Tuning a nanobody against a NIPSNAP protein

A leucine sits amid charged neighbours on a helical stretch of a NIPSNAP protein from Paraburkholderia, with a lysine just before it and glutamates a turn away on either side. That patch is the site for the 117-residue nanobody (VHH) followed here. A computational model predicts the structures and judges every change in binding, so none of this has been measured.

Target sequence, possibly a single domain of the protein: MFYELRTYICTPGRLHAVAERFEHPVLGIFHELGIQTIGFWTTEADSKSELIYLLKWNSEAERAEKMGAFLKDPRWLEAKLSSERDGPIVESFSAKTLTPTTFSALR

Starting nanobody: QVQLQESGGGLVEAGGSLRLSCLGSGLNSNFLLEGWFRQAPGKEREFVASILSVDGRTNYADSVKGRFTISRDNAKNTVYLQMSSLKPEDTAVYYCAGVNLEGQVVWGQGTQVTVSS

The two are predicted to dock like this:
Amino acid sequence: MFYELRTYICTPGRLHAVAERFEHPVLGIFHELGIQTIGFWTTEADSKSELIYLLKWNSEAERAEKMGAFLKDPRWLEAKLSSERDGPIVESFSAKTLTPTTFSALR
Amino acid sequence: QVQLQESGGGLVEAGGSLRLSCLGSGLNSNFLLEGWFRQAPGKEREFVASILSVDGRTNYADSVKGRFTISRDNAKNTVYLQMSSLKPEDTAVYYCAGVNLEGQVVWGQGTQVTVSS
């Protein structure tokens, strides 16, 4: 069991578009696939807009299977095509695998 | 390099039909999803129809349901949009587009469709 922290660096001025795409359809797809979401946050600093979210995985096999299914989901594909009709809305992303400490409330 | 090339546009009278074609060419011309969008003068580009490569499932904008049909010929790497019962409000530049296997969005150059009353 581990957590995954995912950070999207948004194209300038497009944070709202990224958040909207998560709200519809991404969160619904995550729920249907049984992807455990802990939280979603935004931050804006130094002219940089980010959307950050935390997922919980029971295993790497689960992550690979469920993220693979998500990336091929027709609703995701349609949302990606439509939301990016005027160019990409995410400049880059990163992911970190996290192991909770024994003193963490999230274990 | 992946290219999408539309053809089949033109002038047609209201109530008429046209078939648009979108040919994929290049090294990475395989798509997970392909579709058609359109843009009328002074308006934003809007969704028209889409088709999944894996099983052929389709989706349509409400404004074109029952009049337009999207299809795919895998052997020719071509997506079609059969347009029937055309109306003047269907006048637009039609773009084909897709999401390739690497998750990248690819657009065609567009083809003009003009429906006269």
């Amino acid at each position: 069991m581990f957590y995954e922290l995912r950070t999207y660096i948004c194209t300038p001025g497009r944070l709202h578009a990224v958040a909207e795409r998560f709200e519809h359809p991404v969160l619904g797809i995550f729920h249907e696939l049984g992807i455990q979401t802990i939280g979603f946050w935004t931050t804006e600093a130094d002219s940089k807009s980010e959307l950050i979210y935390l997922l919980k995985w029971n295993s790497e096999a689960e992550r690979a299977e469920k993220m693979g299914a998500f990336l091929k989901d027709p609703r995701w594909l349609e949302a990606k095509l439509s939301s990016e009709r005027d160019g990409p809305i995410v400049e880059s992303f990163s992911a970190k695998t996290l192991t909770p400490t024994t003193f963490s409330a999230l274990r | 390099q992946v290219q999408l090339q539309e053809s089949g546009g033109g002038l047609v009278e209201a109530g008429g039909s046209l078939r648009l074609s979108c040919l994929g060419s290049g090294l990475n011309s395989n798509f997970l999803l392909e579709g058609w969008f359109r843009q009328a003068p002074g308006k934003e580009r809007e969704f028209v129809a889409s088709i999944l490569s894996v099983d052929g499932r389709t989706n349509y904008a409400d404004s074109v349901k029952g009049r337009f049909t999207i299809s795919r010929d895998n052997a020719k790497n071509t997506v079609y949009l059969q347009m029937s019962s055309l109306k003047p409000e269907d006048t637009a530049v039609y773009y084909c587009a897709g999401v390739n296997l690497e998750g990248q969005v690819v657009w065609g150059q567009g083809t003009q469709v003009t429906v006269s009353s």

Residues are numbered sequentially along each chain, without an antibody numbering scheme. The central leucine is the target's Leu81, and at the outset the nanobody meets it with Ala97 and Val105 of CDR3 and the framework's Phe37 and Trp107. The target's Leu77 rests against binder residues Leu32, Leu33 and Val99, while its Glu78 forms hydrogen bonds with Ser50 and Asn59 of CDR2. Each step makes a substitution in the reference, meaning the best design so far.

Step 1. The A97V variant is predicted to bind the target about as well as the reference, here the starting design. In CDR3, valine lies against the target's Leu81 just as alanine does. Around it, the binder's Leu33 picks up Leu81 while Trp107 lets go, and Phe37 trades the target's Ser82 for Arg85. The extra methyl groups seem to redistribute the packing without improving it, and Ala97 stays.

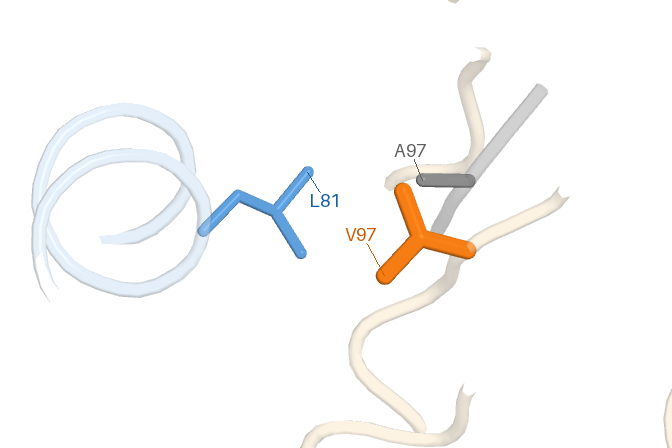
A97V beside the target's Leu81, with the old side chain in gray, the new one in orange and target residues in blue. Only one of the repeated predictions is pictured each time, with dashes for its possible hydrogen bonds; the description keeps to bonds found in a majority of the models.

Step 2. G98I is expected to weaken the complex. This CDR3 position only grazes the target's Leu81, whether it holds glycine or isoleucine. The binder's Leu33 gains Leu81 and Trp107 loses it, but that exchange also accompanies the neutral A97V, so it explains little. The loop may need glycine's flexibility or small size here, and the reference keeps it.

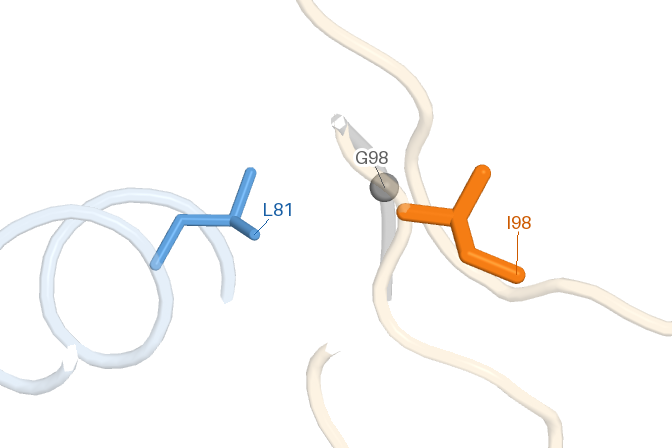
G98I shown with the target's Leu81.

Step 3. With V99T, the modelled complex is less tight than the reference. Threonine keeps this CDR3 position against the target's Leu77 and also reaches Leu81, while the binder's Leu33 again replaces Trp107 on Leu81. Threonine has nearly valine's shape, with a hydroxyl in place of one methyl. The likely cost is putting that polar group between leucines, where it sheds water without gaining a hydrogen bond to the target. Val99 stays.

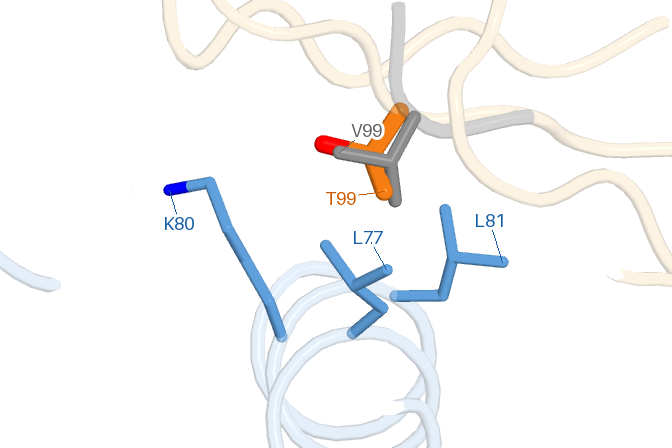
V99T near the target's Leu77, Lys80 and Leu81.

Step 4. The V99M variant is predicted to bind far worse. Valine's contact with the target's Leu77 has no dependable counterpart to inspect, because the model cannot place this variant with confidence. Methionine is nonpolar too, but longer and more flexible. Taken with the threonine result, this suggests that the position needs both a compact shape and a hydrocarbon surface, so valine remains.

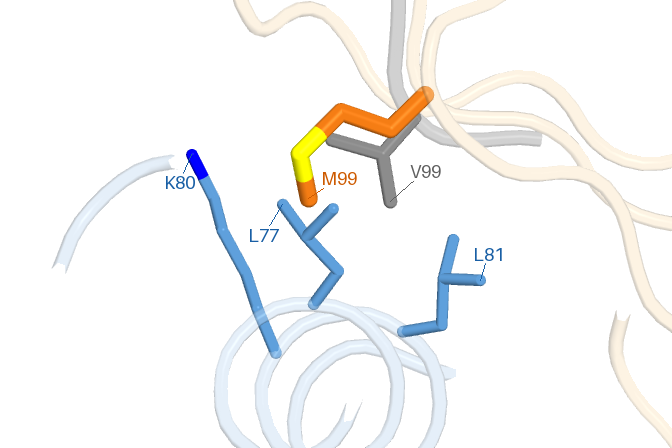
V99M with target residues Leu77, Lys80 and Leu81.

Step 5. N59Y is expected to weaken the complex severely. Asn59 in CDR2 forms a hydrogen bond with the target's Glu78, a natural pairing of amide and carboxylate. With tyrosine, no reliable binding arrangement emerges. Tyrosine can also donate a hydrogen bond, but from the far end of a rigid ring that may be too big for this spot. Asn59 is retained.

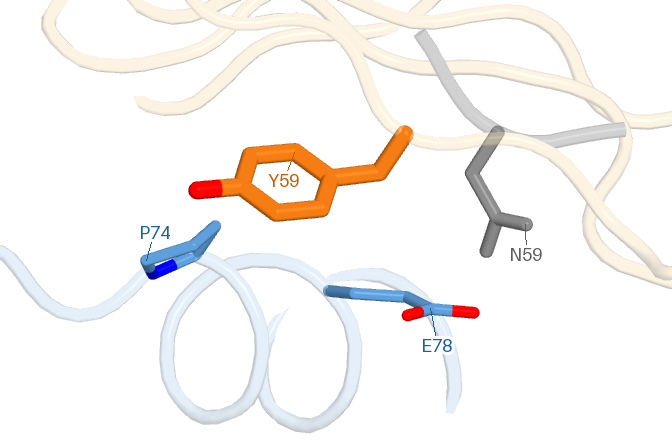
N59Y alongside the target's Pro74 and Glu78.

Step 6. The complex with the L32V variant is computed to be far less tight than the reference. Leu32 in CDR1 leans on the target's Leu77, whereas the valine version has no trustworthy docked structure. Although the substitution looks conservative, valine is shorter and branches right beside the backbone. It may fall short of Leu77 or alter the loop's shape, and the reference keeps leucine.

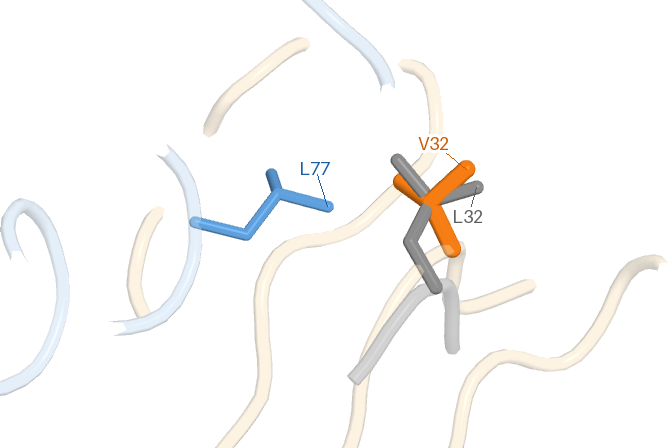
L32V next to the target's Leu77.

Step 7. The V105M variant is predicted to bind the target worse. Val105 in CDR3 nestles against the target's Lys80, Leu81 and Glu84, whose charged members offer nonpolar stems for packing. The methionine variant's placement is uncertain, so its contacts cannot be compared. A short, branched side chain plausibly fits among these residues better than a long one, and Val105 stays.

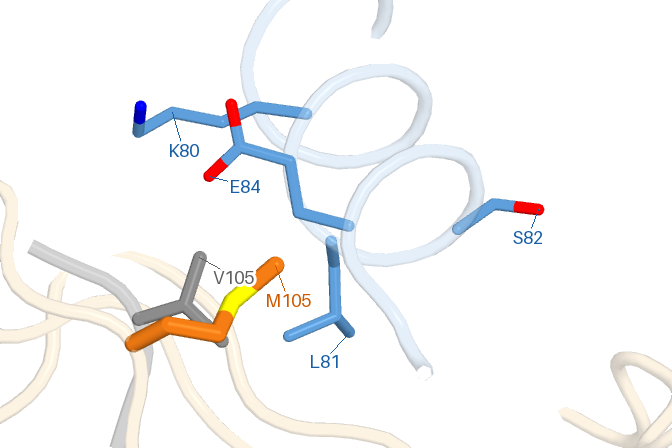
V105M with the target's Lys80, Leu81, Ser82 and Glu84.

Step 8. L33I is expected to strengthen the complex. Isoleucine preserves this CDR1 position's packing against the target's Leu77 and Glu78 and adds Leu81. Meanwhile the binder's Ser50 and Asn59 lose their hydrogen bonds to Glu78, and Ala97 eases away from Leu81. Leucine at 33 also reaches Leu81 in some earlier variants without benefit, so the gain may lie in how well isoleucine's branching fits there. L33I becomes the reference.

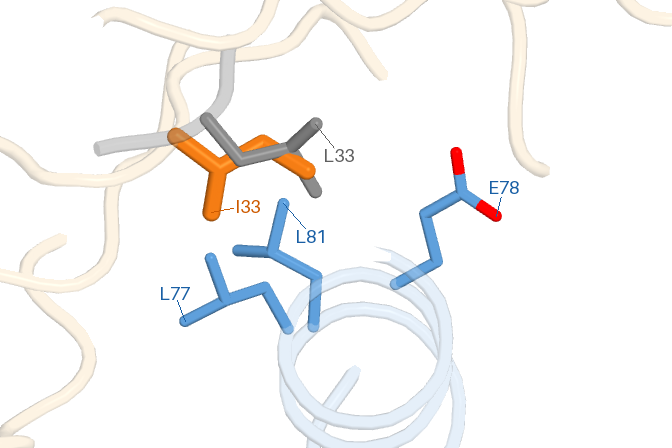
L33I with target residues Leu77, Glu78 and Leu81.

Step 9. The G103Q variant forms a tighter predicted complex than the reference. Glycine at this CDR3 position offers only a backbone hydrogen bond to the target's Lys80. Glutamine keeps that bond, packs against Leu71, and forms hydrogen bonds with both Trp76 and the backbone of Leu71. A flexible arm ending in an amide, which can both donate and accept, seems well matched to these previously unused partners. The reference now carries L33I/G103Q.

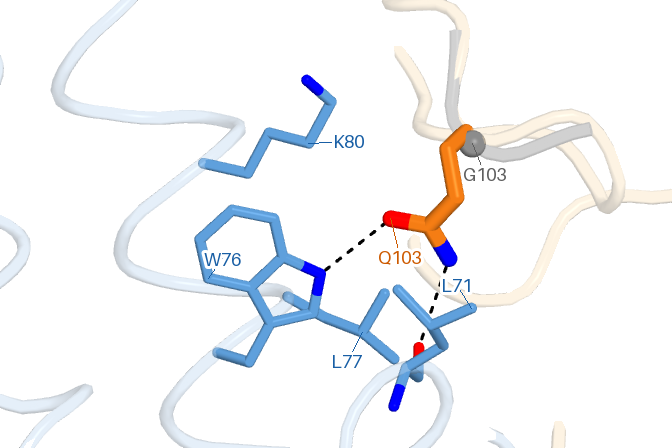
G103Q among the target's Leu71, Trp76, Leu77 and Lys80.

Step 10. The Q103W variant is predicted to bind far worse. Tryptophan retains the packing on the target's Leu71, the hydrogen bond to that residue's backbone, and the backbone link to Lys80, but it loses the bond to Trp76. Its ring nitrogen can only donate, so it cannot replace both roles of an amide. The size of the drop suggests that the bulky ring also fits poorly. Gln103 stays.

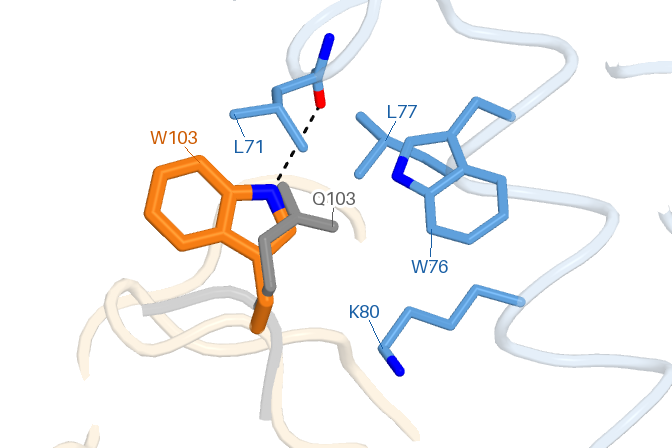
Q103W beside the target's Leu71, Trp76, Leu77 and Lys80.

Step 11. L32Q is expected to leave the complex about as strong as before. Glutamine lies against the target's Leu77 as leucine does, and the binder's Ser50 regains its hydrogen bond to Glu78. Given the valine result, reach and the lack of a branch beside the backbone may matter more at this CDR1 position than being wholly nonpolar. With no clear gain, Leu32 remains.

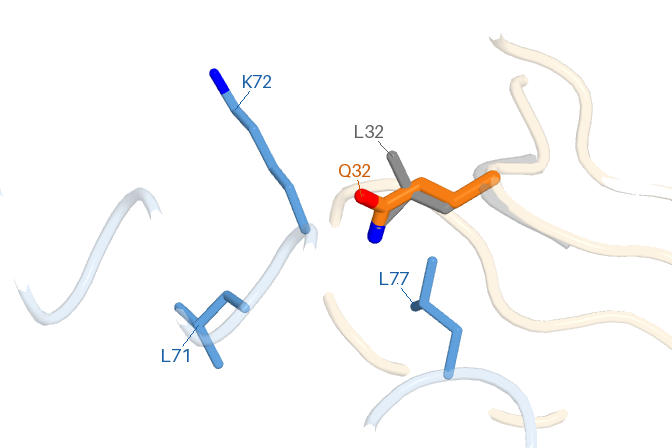
L32Q near the target's Leu71, Lys72 and Leu77.

Step 12. The modelled complex with the A97S variant is about as tight as the reference. By now Ala97 only brushes the target's Leu81, and serine does the same. Neither a hydroxyl here nor the earlier valine makes much difference, suggesting that this CDR3 position tolerates a range of small side chains. Alanine is kept.

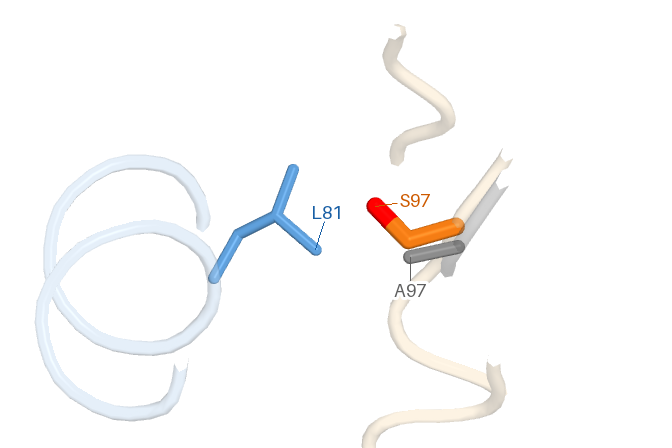
A97S with the target's Leu81.

Step 13. The S50M variant is predicted to bind about as well as the reference. Ser50 in CDR2 makes only marginal contact with the target's Glu78, while methionine is long enough to pack against it. A nonpolar chain beside a charged residue may gain little, and the reference keeps serine.

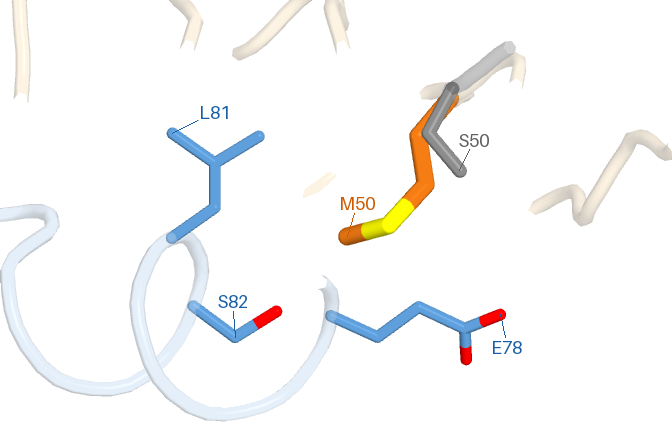
S50M with the target's Glu78, Leu81 and Ser82.

Step 14. G35F is expected to weaken the complex greatly. Gly35 in CDR1 scarcely meets the target's Leu81, whereas phenylalanine presses on both Glu78 and Leu81. The binder's Ala97, Val105 and Trp107 also gain Leu81, but Ile33 loses Glu78, Phe37 loses Ser82 and Val99 loses Lys80. The ring probably wedges into the middle of the interface and displaces a better fit, so more contact with Leu81 is no guarantee of improvement. Gly35 stays.

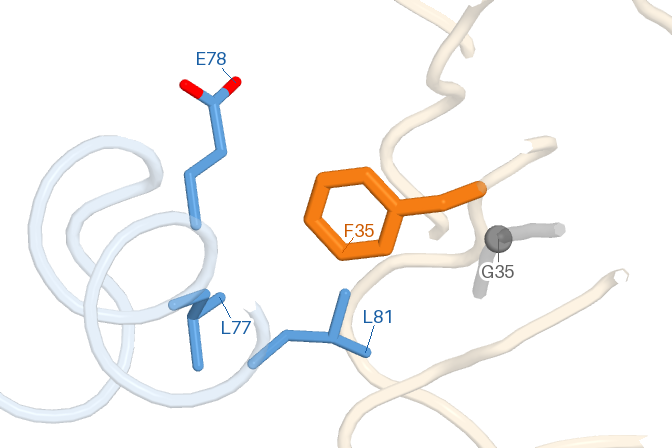
G35F alongside the target's Leu77, Glu78 and Leu81.

Step 15. With L32K, the predicted complex is far less tight than the reference. Leucine's packing on the target's Leu77 disappears, and lysine finds no lasting partner on the target. Lysine has ample length, but neutral glutamine is tolerated here, so the positive charge is a likely reason it fails to settle against that nonpolar surface. Leu32 is retained.

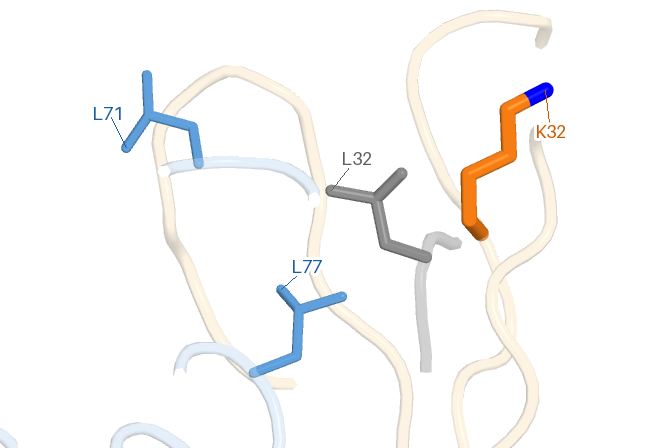
L32K near the target's Leu71 and Leu77.

Step 16. The E34R variant is predicted to bind the target better. Glu34 in CDR1 makes only glancing contact with the target's Leu81, and arginine has no consistent target contact at all, so direct contacts do not explain the gain. Reversing the charge might suit the nearby target glutamates, or it might change how the binder's own loops sit, but both ideas are conjecture. E34R joins the reference.

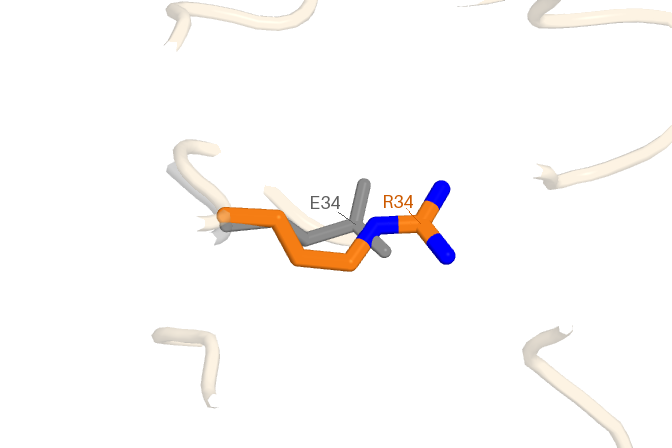
E34R, with no target residue close enough to be drawn.

The best design overall is L33I/E34R/G103Q. It is predicted to bind far better than the starting nanobody, and its interface is modelled with confidence.

Final nanobody: QVQLQESGGGLVEAGGSLRLSCLGSGLNSNFLIRGWFRQAPGKEREFVASILSVDGRTNYADSVKGRFTISRDNAKNTVYLQMSSLKPEDTAVYYCAGVNLEQQVVWGQGTQVTVSS

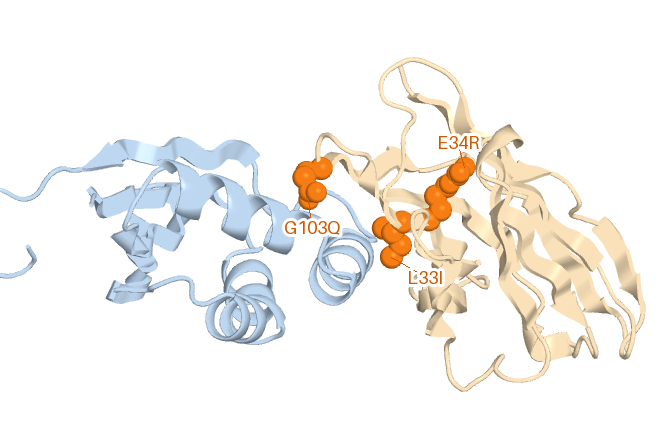
The whole final complex, with the target in pale blue, the binder in pale orange and the side chains that differ from the start as orange spheres.

For this target, the predictions favor a snug nonpolar cover over Leu77 and Leu81. The binder supplies it with isoleucine at 33, valine at 99 and the framework's Phe37, together with an uncharged residue of sufficient reach at 32, either leucine or glutamine. Compact Val105 lies against the target's Lys80 and Glu84, and Leu52 covers its Pro74.

Around that core, the predictions favor well-placed amides: the binder's Gln103 for the target's Leu71 and Trp76, and Asn59 for Glu78, a hydrogen bond that is present again in the final design. The framework holds the target's Arg85 through packing by Phe37 and Trp107 and backbone hydrogen bonds involving Arg45. Arginine is preferred to glutamate at binder position 34 for reasons that remain unclear, while 50 and 97 accept the substitutions tried without benefit.

What the predictions mostly disfavor is added bulk, whether aromatic rings at binder positions 35, 59 and 103, methionine at 99 or 105, or isoleucine in place of Gly98. They also argue against threonine at 99 and against valine or lysine at 32, where the binder meets the target's Leu77.